# Reading a nanobody interface through its mutants

The target was an ImmA/IrrE family metallo-endopeptidase, or possibly one domain of it, from unclassified Candidatus Eisenbacteria.

Target sequence: MDHARREPTGRGGRRSGTRRQATRLEQLAMDLGPLKPRWRFSRLVLRSPHAPRIRERLEYVRGFFPEIDGLTIAVGLAKKRGVLGWGSLDPEAPGVWVRPRRIDSFTVAHEFTHLLQARRLVPGGERACDLWALARSPLLVDRPPCYLRLPAELSRLDRLDARQATLLHAAARAAIAARHRGERRYLLRFERELAGAWERSLESRGARVSSPRRAVAGGRRDRWSA

Starting nanobody (VHH): QVQLQESGGGLVQPGGSLRLSCAASGFTFSDSPLYWVRQAPGEGREWVSVISNFGNLTYYADSVKGRFTIARDNVKNTLYLLMDSLKSDDTAVYYCAARVLNPARRRFSTHWGQGTQVTVSS

Co-folded model of the target and the binder:
Amino acid sequence: MDHARREPTGRGGRRSGTRRQATRLEQLAMDLGPLKPRWRFSRLVLRSPHAPRIRERLEYVRGFFPEIDGLTIAVGLAKKRGVLGWGSLDPEAPGVWVRPRRIDSFTVAHEFTHLLQARRLVPGGERACDLWALARSPLLVDRPPCYLRLPAELSRLDRLDARQATLLHAAARAAIAARHRGERRYLLRFERELAGAWERSLESRGARVSSPRRAVAGGRRDRWSA
Amino acid sequence: QVQLQESGGGLVQPGGSLRLSCAASGFTFSDSPLYWVRQAPGEGREWVSVISNFGNLTYYADSVKGRFTIARDNVKNTLYLLMDSLKSDDTAVYYCAARVLNPARRRFSTHWGQGTQVTVSS
């Protein structure tokens, strides 16, 4: 269950006598090589044996989000059972919290989308957060969203394959396009688009059975990476 | 191979306008954030403008805000910079840049074009 959680009170203690914050423009003008995110890792993250993987996943997902370039983003560990991650809704204190042992790209994309919601670039709420995260790129859609209504077979999956990710991504883009044209019930539009695409994919299962590639025959894998 | 080719530069008088174009190939254009960067003689490179892969979010350097407009056409794989109310301080080589995903490595790299000269002179 991925839900934004505010961490507004944990920011004290840093002292800066003659603080000079680089403007967004100055920062970008001086960095013409590969863009690097500015992460502020908590001590718990830095001491975690999973820190390299956390950094790698954050860097990968950030590449899809130019809107957060130039931010210094606090990074912590999500500790509560049943929570996949959190993202700050305070535009003056951007931060994300992730679980150290499994960091799905979609969970990170969802939390980065909360950073965009904090700046009113994306409509508020968890359903919109999932929708905009789905629309970012199918490469980020490695698990089902938690807050949108899906066909039951999709919602029960632990991980999505590339075809399933594409179906969700396309339905999300269609819903966002409809919203831009003035459709108020765009979340319902997402549901209809996905249901239709899902049913068409089921009708083509005969052709899929004849594929030379073996799908998930033989059972579930115990290990995977995103 | 990733290719970025700028065009549309030239000589204009102060107050004039230009449209720069950047034709892109060799990568998934619609998934790539895009940038314009400039370098004036004897100076370091300056970020001019950024556009997200959806085009719904744009950022501008303070020195160009209100005068320049960034746009992308994901059908033609082309990035634009519309430059109005040009000043002598805008004289520079303008570069197109893209943040491109290497899917095998799951990492982004930044690629630059060759640049196009803009000269604003009375």

The site was mostly helical, comprising target residues between E56 and D69, a patch from A135 to L139, and others including L32 and R173. Numbering is sequential along each chain and follows no antibody scheme. All structures and binding effects were computed, and none was measured experimentally.

Each mutant was built on the current lead, initially the starting nanobody, and compared with it. Substitutions always refer to the binder.

## 1. T110N

T110, in CDR3, had no stable contact with the target. The mutant ranked about the same and was not kept. Asparagine only grazed target L35 in a shifted pose, probably too marginal a contact to matter.

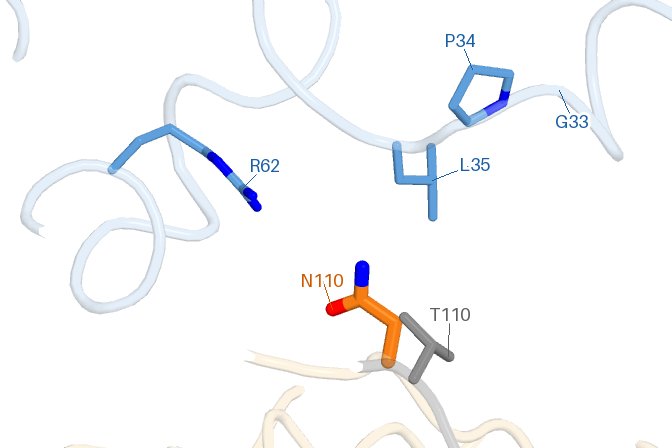
T110N near target L35 and R62, with the old side chain gray, the new one orange and target residues blue. These views use one predicted model apiece and draw its polar contacts as dashes; the text goes by what most predictions agree on, which may be fewer bonds.

## 2. S32A

S32, in CDR1, had no consistent target partner. Predicted affinity was essentially unchanged, so serine stayed. Alanine found no partner either, suggesting that the hydroxyl contributed little.

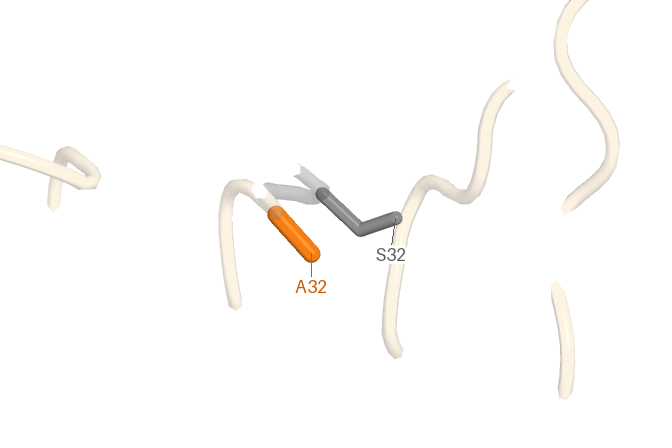
S32A, with no target residue close enough to draw.

## 3. Y59N

Y59, in CDR2, rested against target E67. The mutant ranked higher and became the current lead. The pose shifted, and asparagine lay against target L121. A smaller side chain may have let the loop settle better, though the contacts alone did not explain the gain.

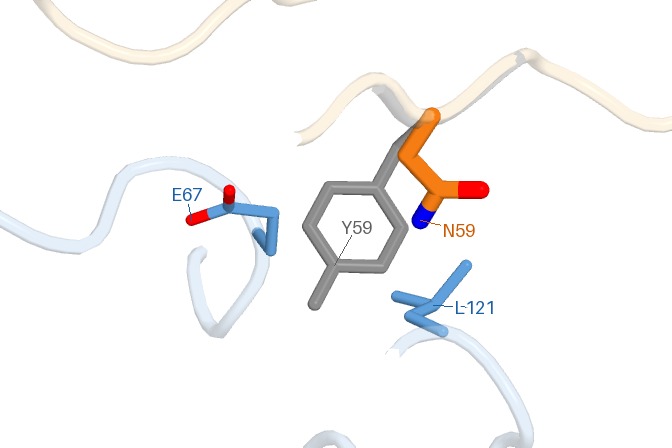
Y59N near target E67 and L121, with the old binder laid onto the new pose.

## 4. F54D + L57S

In CDR2, F54 touched target H169 and R173, while L57 touched target E67, L121, V122 and W132. Predicted affinity increased, and both substitutions joined the current lead.

In the adjusted pose, D54 met target A135 and R136, forming a salt bridge with R136 and a backbone hydrogen bond to R173. Binder S57 hydrogen-bonded to target E67, and binder N53 to the backbone of target R136. Small polar groups probably suited this charged surface better than hydrophobic ones, although the credit could not be divided between the substitutions.

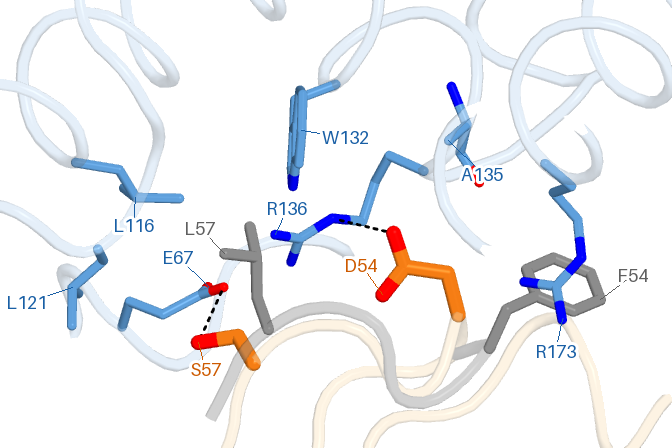
F54D + L57S among target residues including E67, A135, R136 and R173.

## 5. P103V

P103, in CDR3, made no lasting target contact. The ranking hardly moved, and proline was retained. Although the pose shifted, valine also stayed clear of the target, so this position probably lay outside the interface.

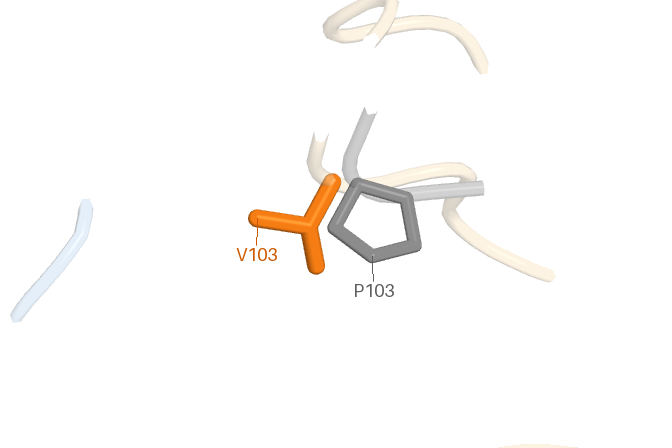
P103V, with no target residue near enough to show.

## 6. S52Y

S52, in CDR2, sat against target P66. The mutant ranked far lower and was dropped. It could not be placed reliably on the target, perhaps because a ring was too large for the space serine had occupied.

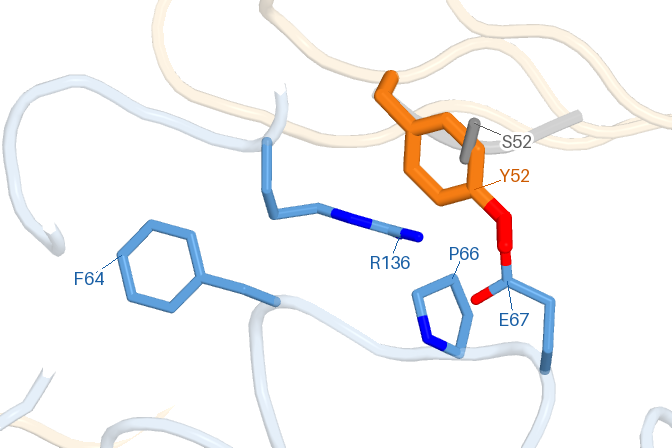
S52Y with target F64, P66, E67 and R136.

## 7. Y35T + N53E

Y35, in CDR1, contacted target P66, and N53, in CDR2, hydrogen-bonded to the backbone of target R136. The modelled interaction got much weaker, and neither substitution was kept.

Threonine met target L35 instead, and glutamate had no steady partner. As the binder moved, its N59 gained a hydrogen bond to the backbone of target E67, but D54 lost its salt bridge. Either substitution could have been responsible: threonine lacks a broad ring, and a charged glutamate side chain cannot donate a hydrogen bond.

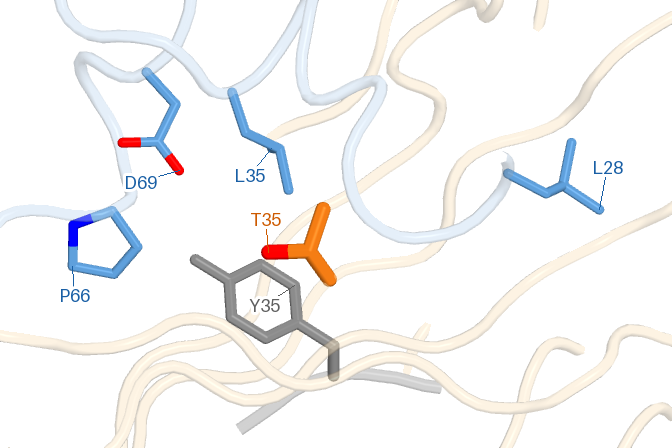
Y35T with target L28, L35, P66 and D69.

## 8. P33Y

P33, in CDR1, lay against target P66. Predicted affinity decreased sharply, so proline stayed. Tyrosine touched target F64 and P66 and hydrogen-bonded to the F64 backbone, while binder D54 gained a salt bridge with target R173. However, binder N53 lost its hydrogen bond, and D54 its close fit against target A135 and R136. The ring may have displaced CDR2 at a cost the new bonds could not repay.

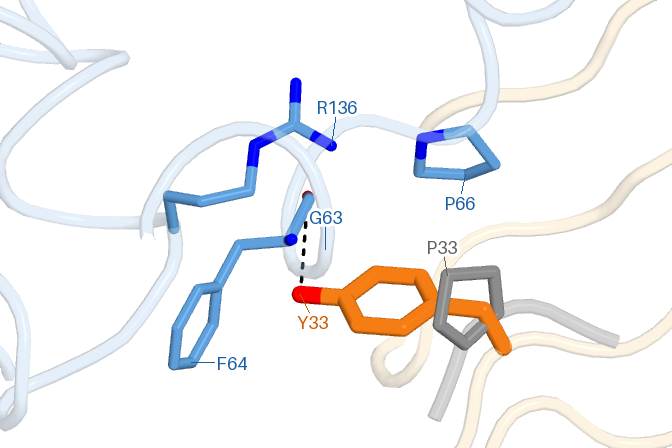
P33Y with target G63, F64, P66 and R136.

## 9. D54L

Binder D54 paired with target R136 and also engaged A135 and R173. This mutant ranked worse and was set aside. Leucine touched only target R173 in an altered pose. Since it is close to aspartate in size but uncharged, the missing salt bridge was the likely cause.

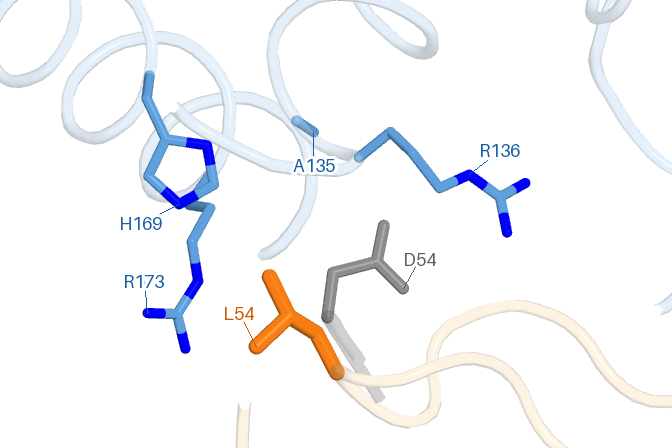
D54L with target A135, R136, H169 and R173.

## 10. F108T

F108, in CDR3, covered target G63 and F64. With threonine there, the design ranked far worse and was rejected. No dependable binding geometry emerged. Glycine leaves a helix backbone exposed to a flat ring, a fit that short, branched threonine probably could not reproduce.

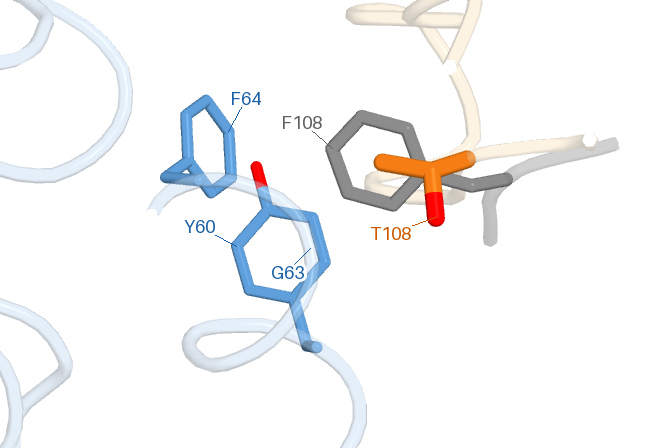
F108T with target Y60, G63 and F64.

## 11. S52V + T110E

Binder S52 touched target P66, and in the current lead T110 touched target L32. A large decrease in predicted affinity ruled the pair out.

Valine contacted target P66 and R136, while glutamate merely brushed target L35 and R62. The binder shifted, and its N53 and D54 lost their bonds to target R136. Crowding at position 52 would also fit the S52Y result, but an effect of T110E could not be excluded.

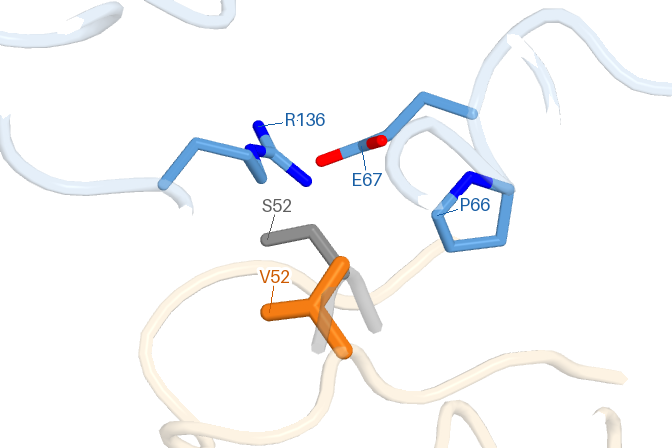
S52V with target P66, E67 and R136.

## 12. D54N + F108Y

Binder D54 supplied the salt bridge to target R136, and F108 lay over target G63 and F64. The pair ranked far below the current lead and was discarded. Its placement was too uncertain to assign contacts. The lost charge, the added ring hydroxyl or both may have mattered, despite the similar shapes.

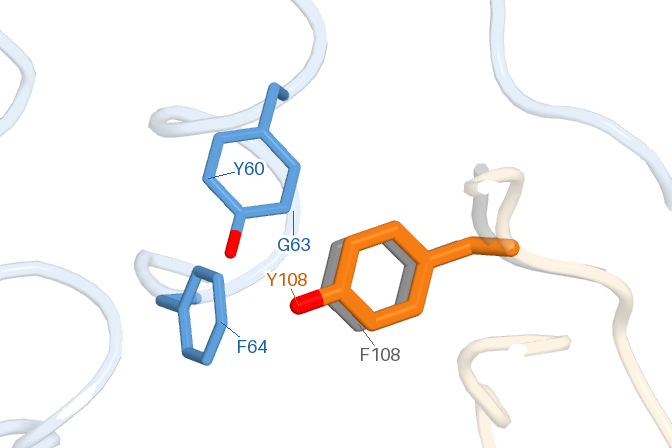
F108Y near target Y60, G63 and F64, with the mutant laid onto the earlier design's pose.

## 13. R99L + F108K

In CDR3, R99 formed a salt bridge with target D69 and a hydrogen bond to the backbone of target G63, which F108 also touched along with target F64. The modelled interaction weakened greatly, leaving the current lead in place. No trustworthy pose was obtained. Leucine cannot make arginine's polar bonds, and lysine replaces a ring with a flexible, charged chain, so either could explain the loss.

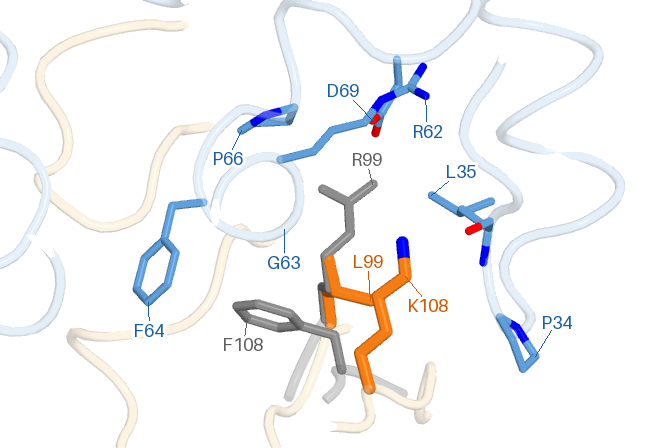
R99L + F108K near target G63, F64 and D69, with the mutant laid onto the earlier design's pose.

## 14. R99K

Here binder R99, the partner of target G63 and D69, was replaced alone. Predicted affinity decreased, and arginine was retained. Lysine kept the D69 salt bridge and touched target L35, but lost the G63 hydrogen bond, and the shifted binder lost its salt bridge to target R136. Charge alone seemed insufficient: arginine's branched tip can serve several partners at once.

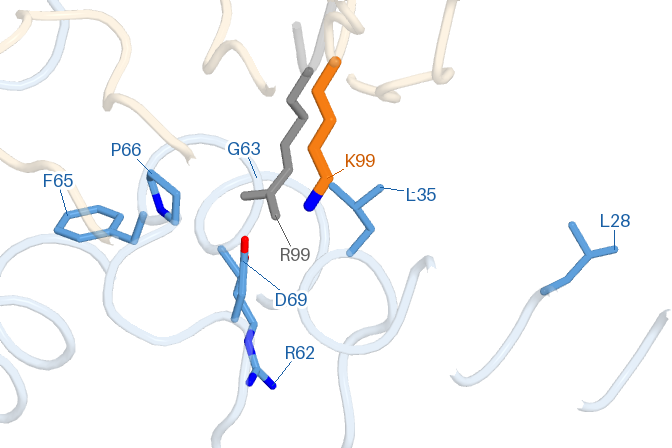
R99K among target residues including L35, G63 and D69.

## 15. S57R

Binder S57 hydrogen-bonded to target E67. The mutant ranked much lower and was not carried forward. Arginine lay along target E67 without forming a salt bridge and bonded to the backbone of target L121, while binder D54 lost its hold on target A135 and R136. The long side chain probably pushed CDR2 out of position.

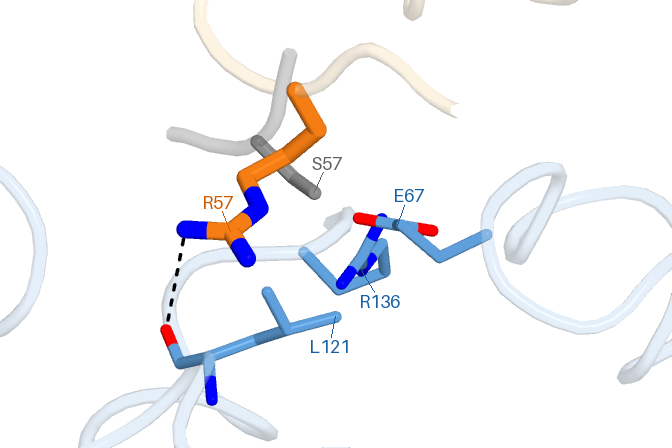
S57R with target E67, L121 and R136.

## 16. D31Y

D31, in CDR1, only skimmed target F64, S137 and L139. The modelled interaction got stronger, making this mutant the current lead. Tyrosine settled against target L139, and framework V37 reached target L32, although binder D54 left target A135. An aromatic ring likely suited the hydrophobic L139 better than a carboxylate did.

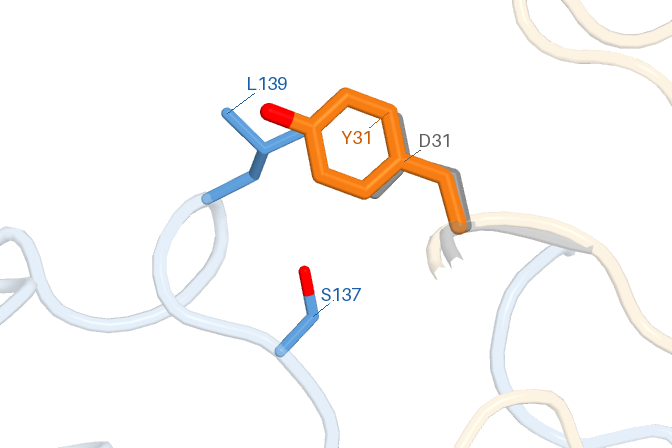
D31Y with target S137 and L139.

## The final design and what the predictions favored

The best design carried D31Y + F54D + L57S + Y59N. It ranked far higher than the start, and its interface was predicted with confidence.

Final sequence: QVQLQESGGGLVQPGGSLRLSCAASGFTFSYSPLYWVRQAPGEGREWVSVISNDGNSTNYADSVKGRFTIARDNVKNTLYLLMDSLKSDDTAVYYCAARVLNPARRRFSTHWGQGTQVTVSS

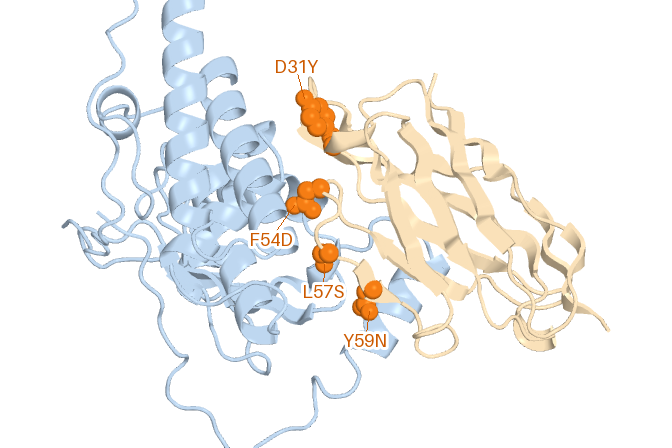
The final complex, with the target pale blue, the binder pale orange and side chains that differ from the start as orange spheres.

In CDR3, the predictions favored arginine at 99, linking target G63 and D69, and phenylalanine at 108, over target G63 and F64. In CDR2, they favored compact polar residues: serine at 52 beside target P66, aspartate at 54 for target R136, serine at 57 for target E67, and asparagine at 59. In CDR1, they favored tyrosine at 31 against target L139 and proline at 33 against target P66.

Binder Y35 and N53 seemed worth keeping, though they were only changed together. Binder L101 and R106 against target Y60, V50 against target P66, and V37 and W112 against target L32 were never varied.

The predictions argued against bulky side chains at binder positions 33, 52 and 57, and against removing the charge at 54, the arginine at 99 or the ring at 108. New contacts tended to bring no predicted benefit when CDR2 loosened its hold on target R136.